# Designing a minibinder for a BolA-like protein

A tyrosine, with its broad ring and hydrogen-bonding hydroxyl, sits on a helix of this BolA-like protein from unclassified Gammaproteobacteria. The site around it takes in helices, loops and a strand, and the binder is a helical miniprotein of 91 residues.

Target sequence: MSQPASNEEAKALLEQALPNAEITVNGDGYKYEAIVVSEEFEGMNTLQRHKTVYAALGELITGGALHALSIKAKTPEEVA

Starting binder: MSKVERIKRAIFKGIAGDKKAERELDRALNNPASADALEQALEELEAEVMSPGGAKALERKYGAEAFAKIDLREFRFYLRSLADEVRRRRQ

Predicted complex (target, then binder):
């Protein structure tokens, strides 16, 4: 019986894993969007970037606190 | 094999960690000519994985080891994330 993740909880986990990233999490308790801008994505393809975000969220995904997540994972150069 | 089916295989196996499939998926994600087939492949996989017995059917079709490597819940998240990215690129 899992509780929905808060936006702040998801953002904190992403910041912990990607400490220099610019992170925005928008969510209504069921569907979430994470916008992550990090230099660590340099050289990564889309799937690799998404897996990095998933790994950071870990237990929220496997525990069912996050039901659905849209990811926009970019480098600072890509968003400039 | 159709373009849609080739892309579905690449999505399924790429999420499961197959490096060749990851490269195929990345090429499709970056190729505007593949955008329709990619969106259709994602929609079909989303429907299939959510259907009763669908996860087992996908394993039989593409390989039995996928869900030994990742949780079904994680797989659904991967599909949703890719689908949203494709839709964003088309707008």
């Amino acid at each position: 019986m899992s509780q929905p993740a808060s936006n702040e909880e998801a953002k904190a986990l992403l910041e912990q894993a990607l400490p220099n990233a610019e992170i925005t999490v928008n969510g209504d308790g069921y569907k979430y969007e994470a916008i992550v801008v990090s230099e660590e994505f340099e050289g990564m393809n889309t799937l690799q970037r998404h897996k990095t975000v998933y790994a950071a969220l870990g237990e929220l995904i496997t525990g069912g606190a996050l039901h659905a997540l849209s990811i926009k994972a970019k480098t600072p150069e890509e968003v400039a | 094999m159709s373009k849609v089916e080739r892309i579905k295989r690449a999505i399924f196996k790429g999420i499961a960690g197959d490096k060749k499939a990851e490269r195929e998926l990345d090429r499709a994600l970056n190729n505007p000519a593949s955008a329709d087939a990619l969106e259709q492949a994602l929609e079909e996989l989303e429907a299939e994985v959510m259907s009763p017995g669908g996860a087992k059917a996908l394993e039989r079709k593409y390989g039995a080891e996928a869900f030994a490597k990742i949780d079904l819940r994680e797989f659904r998240f991967y599909l949703r994330s890719l689908a949203d990215e494709v839709r964003r690129r088309r707008q």

All structures and binding effects here come from computation, not from experiment. Each candidate is made by mutating the best design so far, and its mutations are kept only if it ranks better.

## 1. I15D + G17D + F77T

What happens with aspartates in the binder's helix 1 and the following loop, plus threonine in helix 5? The candidate ranks worse. Neither it nor the starting design settles into a reliable binding position, so there are no contacts to explain the decline.

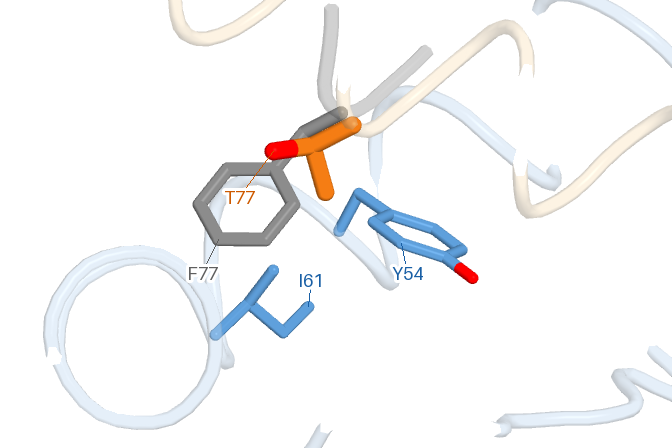
F77T near target Y54 and I61, with the old binder laid onto the new pose; the old side chain is gray, the new one orange and the target's residues blue. The close-ups each come from a single predicted structure, whose polar contacts are dashed; the description keeps to bonds found in a majority of the models.

## 2. G14A + Q40E + K61R

How do conservative changes in binder helices 1, 3 and 4 fare? Predicted binding is essentially unchanged. The binder's placement remains uncertain, and the starting design stays in use.

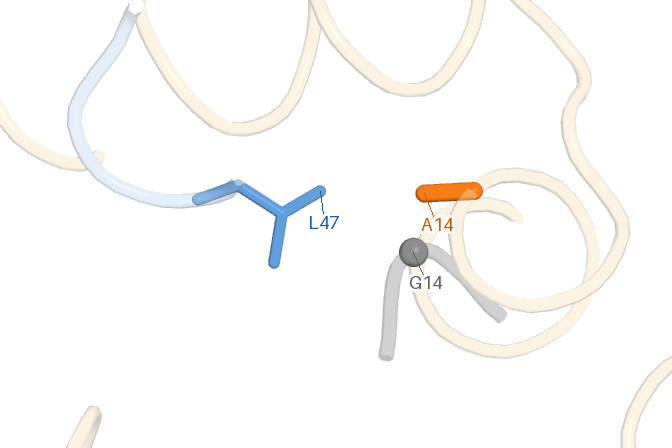
G14A beside target L47.

## 3. L29Q

What follows when a leucine in binder helix 2 becomes polar glutamine? Predicted binding is reduced. Without a dependable model of the complex, the cause is unclear.

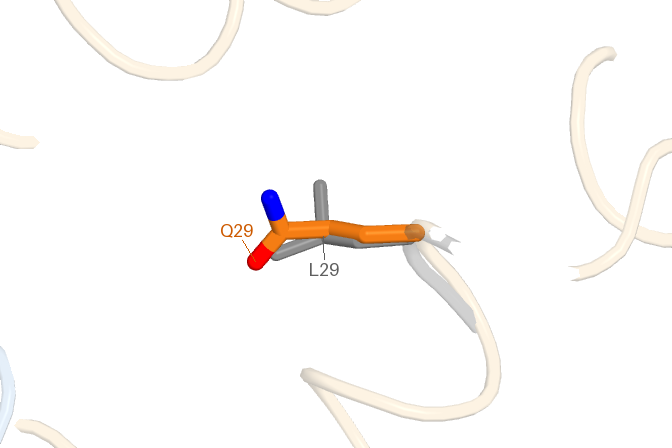
L29Q, with the old binder laid onto the new pose and no target residue near enough to draw.

## 4. Y78H

What does exchanging tyrosine for histidine in binder helix 5 do? Predicted binding is greatly improved, and Y78H is carried forward. The binder now takes a well-defined position, with H78 nestled against L47, H50, K51 and Y54 on one target helix.

This single mutation accounts for the gain. Histidine's smaller, more polar ring probably fits a space that tyrosine cannot, though the earlier complex is too uncertain to show a clash.

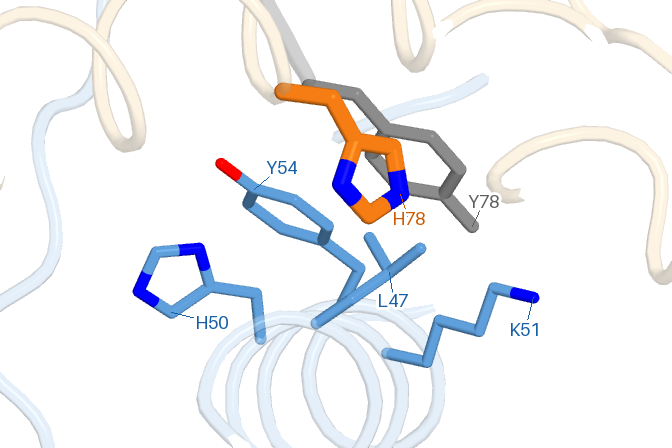
Y78H among target L47, H50, K51 and Y54.

## 5. E22Q + D26G + R80H

What is the effect of removing two acids from binder helix 2 and an arginine from helix 5? The candidate ranks worse. Binder E22 had a salt bridge to target K51 and a hydrogen bond to Q48, whereas Q22 has only a backbone hydrogen bond with target N45. G26 hardly reaches N45, which the aspartate rested against, and glycine tends to destabilize helices.

H80 removes a positive charge near target K31 but gives up contact with S70. The combined losses plausibly outweigh that relief.

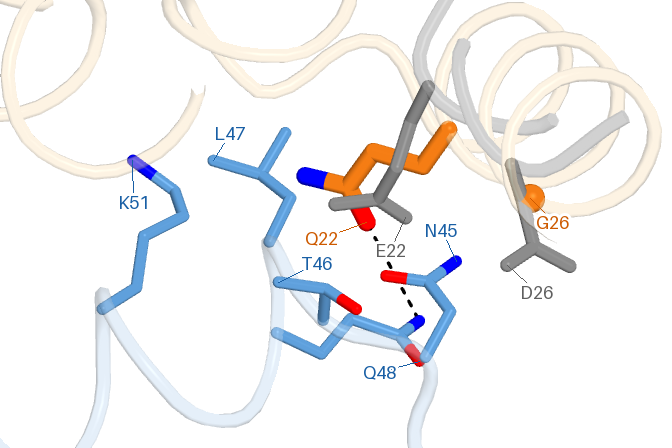
E22Q and D26G with target N45, L47, Q48 and K51.

## 6. E74M + S81W

How does helix 5 respond to methionine and tryptophan in place of two polar residues? Predicted binding is sharply reduced. Binder S81 had hydrogen-bonded to target Y54 and the backbone of I71. Bulky W81 loses those bonds and lies against T46, L47 and H50, while binder I15 and L29 lose their contacts with L47 and T46.

M74 keeps the glutamate's contacts with target Y54 and I61 and adds G58. Crowding by tryptophan is plausible, but either mutation could be responsible.

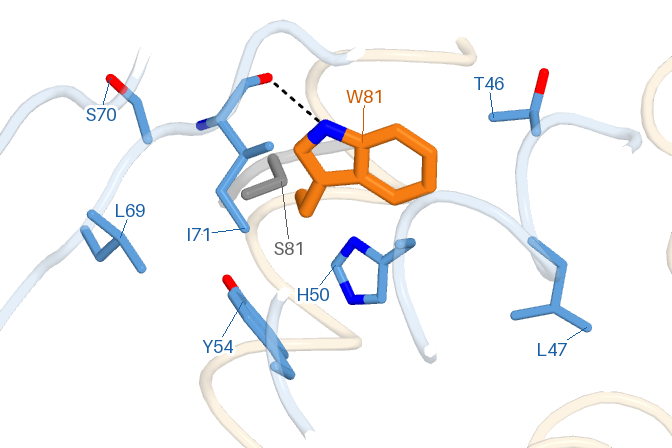
S81W with target T46, L47, H50, Y54 and I71.

## 7. R80F + E85L

What if two charged residues of helix 5 become hydrophobic? Predicted binding is improved, and both mutations join the best design so far. Binder R80 had sat near the similarly charged target K31. F80 makes no lasting contact, so any benefit from it may come from ending that repulsion.

L85 gives up a salt bridge to target K74 and only grazes T46 and H50. Elsewhere, binder F77 gains contact with target I71, and D84 with S70. The two mutations' contributions cannot be separated.

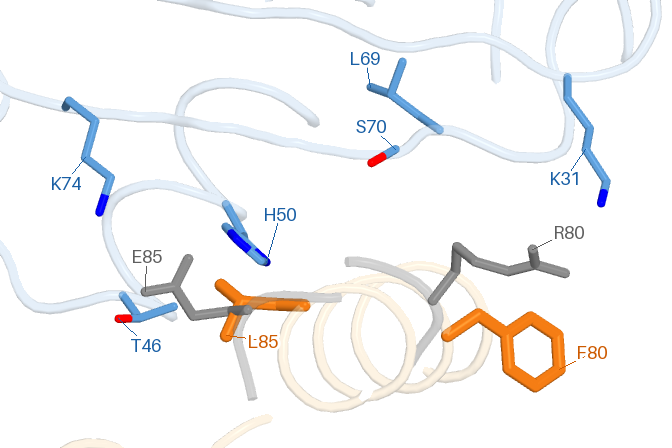
R80F and E85L with target K31, T46, H50, S70 and K74.

## 8. E74I + S81T

How do the beta-branched residues isoleucine and threonine fare in helix 5? This candidate ranks far worse. Binder position 74 moves off target Y54 and onto I61 and T62, and binder F77 loses target I71.

Where S81 only brushed the target, T81 hydrogen-bonds to Y54 and the backbone of L69. Those additions evidently do not offset the cost of the pair.

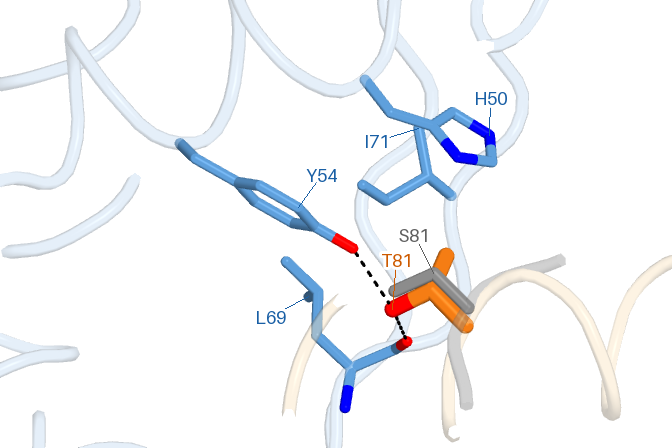
S81T with target H50, Y54, L69 and I71.

## 9. F77I + L85V

What happens when two hydrophobic residues in helix 5 shrink? Predicted binding is greatly reduced, and the binder no longer has a reliable position. Its F77 ring had spanned target Y54, I61, L69 and I71, while L85 was peripheral. That makes F77I the likelier cause, although both new residues are beta-branched and less suited to a helix.

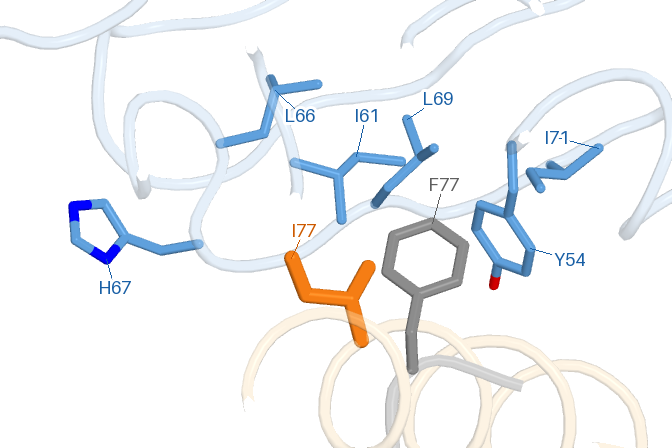
F77I with target Y54, I61, L69 and I71.

## 10. F77M + R88Q

What do methionine and glutamine do at these helix 5 positions? The candidate ranks worse. Flexible M77 stays with target Y54 and I61 but trades the strand residues L69 and I71 for L66 and H67 in the loop.

Binder Q88 keeps the hydrogen bond to target S70, yet loses arginine's bond to the I71 backbone and its contact with K72. Both mutations loosen contact with the strand, which may cost more than removing the like charge near K72 gains.

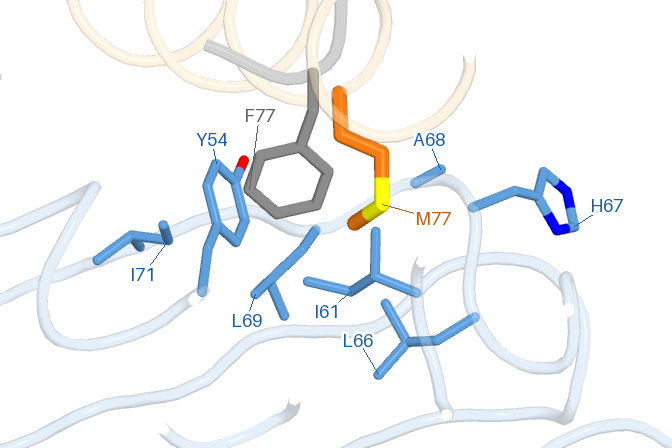
F77M with target Y54, I61, L66, H67, L69 and I71.

## 11. E74I

What does isoleucine at binder position 74 do alone? Predicted binding is again sharply reduced, so candidate 8's decline need not involve S81T. I74 leaves target Y54 for I61 and T62, and binder F77 again loses target I71.

A salt bridge from binder E22 to target K51 returns without rescuing the design. Glutamate, with its unbranched stem and water-friendly tip, seems to suit this spot beside Y54 better.

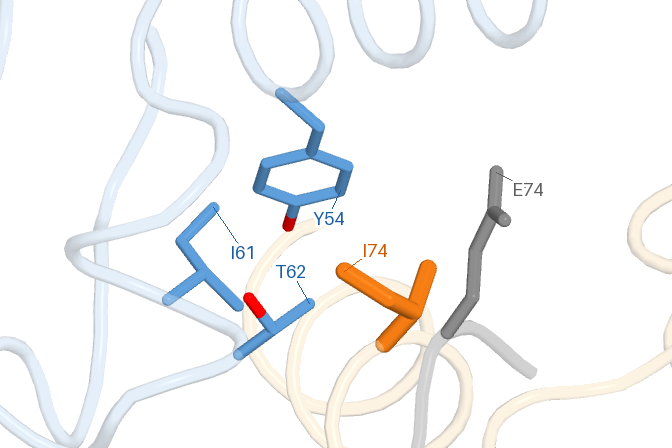
E74I with target Y54, I61 and T62.

## 12. R73W + E74M

What comes of making two neighboring charged residues in helix 5 hydrophobic? The result ranks far worse. Binder R73 had hydrogen-bonded to the backbone of target T62. W73 bonds to the I61 backbone instead and leans on I61 and H67, while binder H78 loses target L47.

M74 still touches target Y54, so that contact alone is not enough. Every replacement of E74 has accompanied a large decline, suggesting that its charge or polarity matters, though methionine is never tested alone.

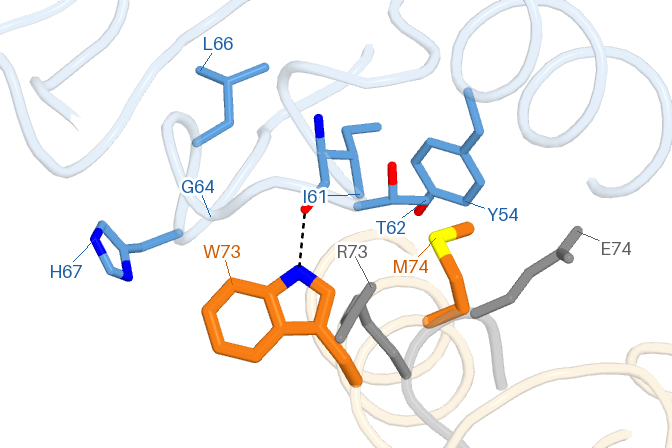
R73W and E74M with target Y54, I61, T62 and H67.

## 13. E22K + F77L + R88N

How does a charge reversal in helix 2 combine with two shorter side chains in helix 5? Predicted binding drops steeply, and no dependable arrangement remains. The mutations remove binder E22, which hydrogen-bonded to target N45 and Q48, along with the F77 ring and R88's reach to the target strand. K22 might also repel target K51, but no single cause can be picked out.

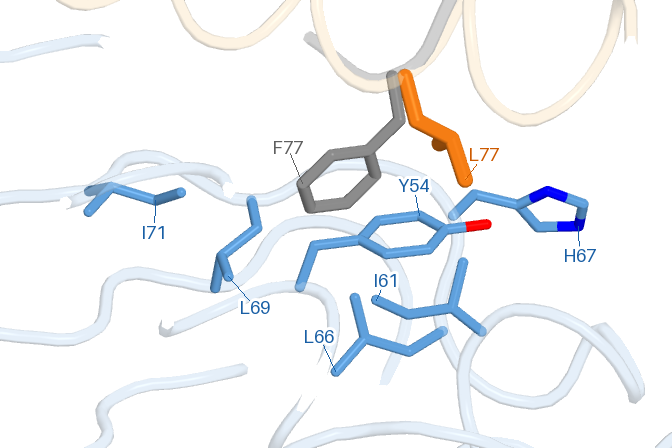
F77L with target Y54, I61, L69 and I71, with the variant laid onto the earlier design's pose.

## 14. E22A + S81A

What happens when one residue each in helices 2 and 5 is trimmed to alanine? Predicted binding holds about steady, and the mutations are not kept. Binder A22 loses the hydrogen bonds to target N45 and Q48, while A81 fits against H50 and I71. Binder F80 now reaches target A68 and L69.

Neither original side chain appears essential here, although a loss at one position could mask a gain at the other.

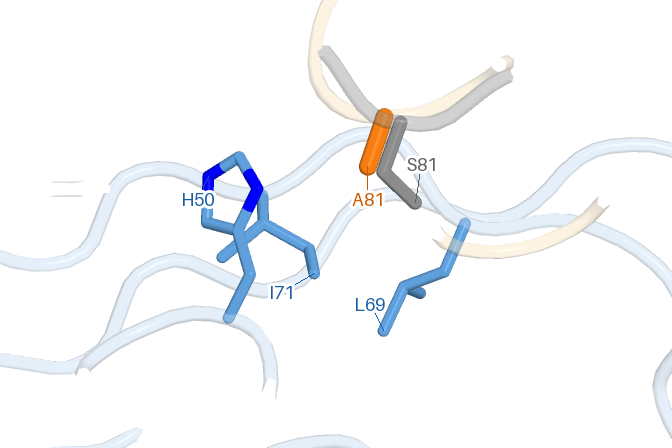
S81A with target H50, L69 and I71.

## 15. E22D + F77N + L85E

What follows from a shorter acid in helix 2, plus asparagine and a restored glutamate in helix 5? The candidate ranks better and becomes the best design so far. Binder N77 keeps the phenylalanine's contacts with target Y54 and I61 but leaves L69 and I71. It now touches H67, hydrogen-bonds to the A68 backbone and has a backbone hydrogen bond with Y54.

Binder D22 keeps the bond to target N45, and E85 rests against T46. Polar bonding to the loop may compensate for the lost ring, but the credit belongs to the three mutations together.

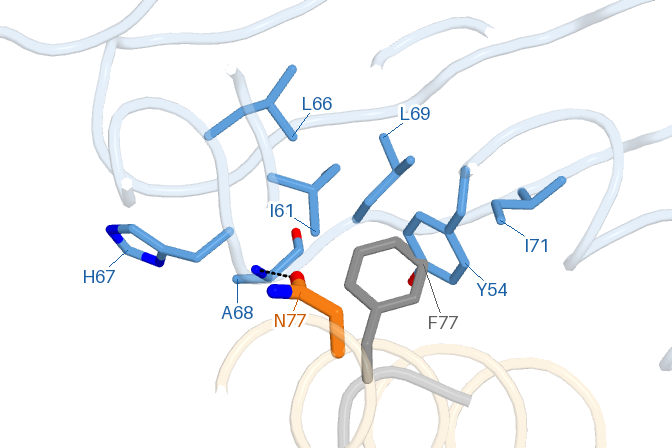
F77N with target Y54, I61, H67 and A68.

## 16. N77T

What if binder position 77 takes threonine, another small polar residue? Predicted binding is greatly reduced. T77 stays beside target Y54 and H67 but loses I61, and it bonds to the backbone of H67 instead of A68. Binder I15 and L25 also lose target L47.

Polarity alone is therefore insufficient. The reach and geometry of asparagine's amide probably matter.

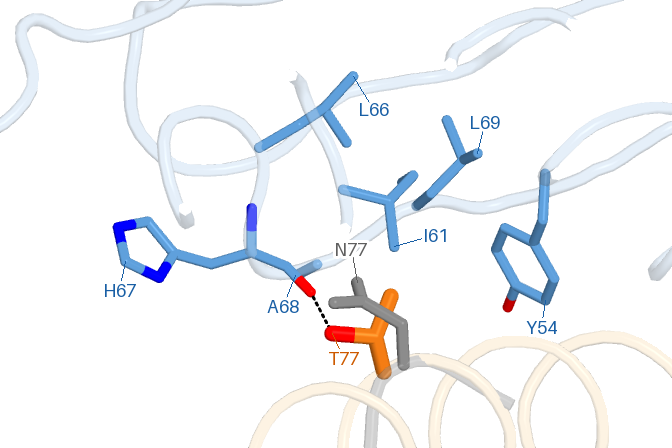
N77T with target Y54, I61, H67 and A68.

## 17. H78L + F80R

How do leucine and a restored arginine fare in helix 5? The candidate ranks far worse, and the binder shifts on the target. Binder H78 had lain against target H50, K51 and Y54, whereas L78 touches only L47. R80 loses the phenylalanine's contacts with target A68 and L69, and binder D22 and D26 pull away from N45.

Losing the histidine is a likely cause, given candidate 4, but F80R may contribute.

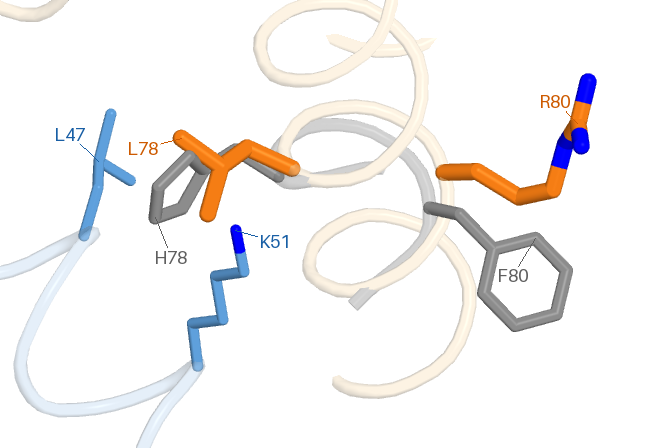
H78L and F80R near target L47 and K51, with the old binder laid onto the new pose.

## What this target wants from a binder

Candidate 15 is the best overall. It differs from the start by E22D + F77N + Y78H + R80F, ranks far better and has a confidently predicted interface.

Final binder: MSKVERIKRAIFKGIAGDKKADRELDRALNNPASADALEQALEELEAEVMSPGGAKALERKYGAEAFAKIDLREFRNHLFSLADEVRRRRQ

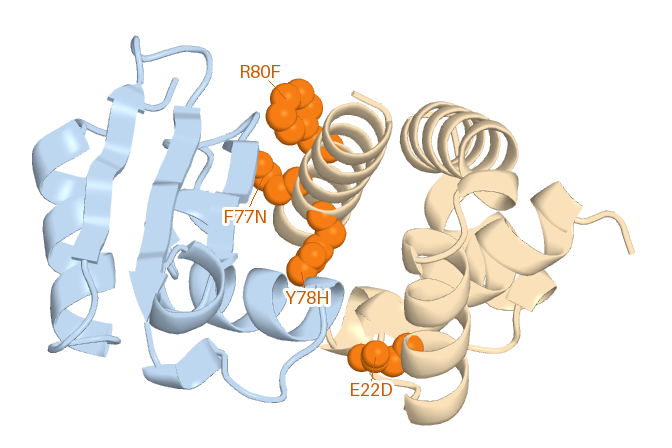
The final complex, with the target pale blue, the binder pale orange and side chains that differ from the start as orange spheres.

The predictions favor a binder whose helix 5 runs across target Y54 and along the neighboring loop and strand. The clearest preferences are a compact histidine at binder position 78, against target H50, K51 and Y54, and glutamate at 74, beside Y54 and I61. Position 77 works with asparagine bonding to the target's A68 backbone, or with phenylalanine reaching the strand.

With less direct evidence, they favor phenylalanine at binder position 80 over target A68 and L69, a small residue at 81, and long arginines at 73 and 88 to reach the backbones of target T62 and I71. Binder I15, L25 and L29 cover target L47 and T46, while D22 and D26 meet N45. Positions 22 and 85 appear to tolerate some variety.

The predictions argue against tyrosine at binder position 78, isoleucine at 74 and threonine at 77, each tested singly. Combined mutations also cast doubt on methionine at 74, aliphatic residues at 77 or 78, tryptophan at 73 or 81, and positive charge at 22 or 80, near the target's lysines.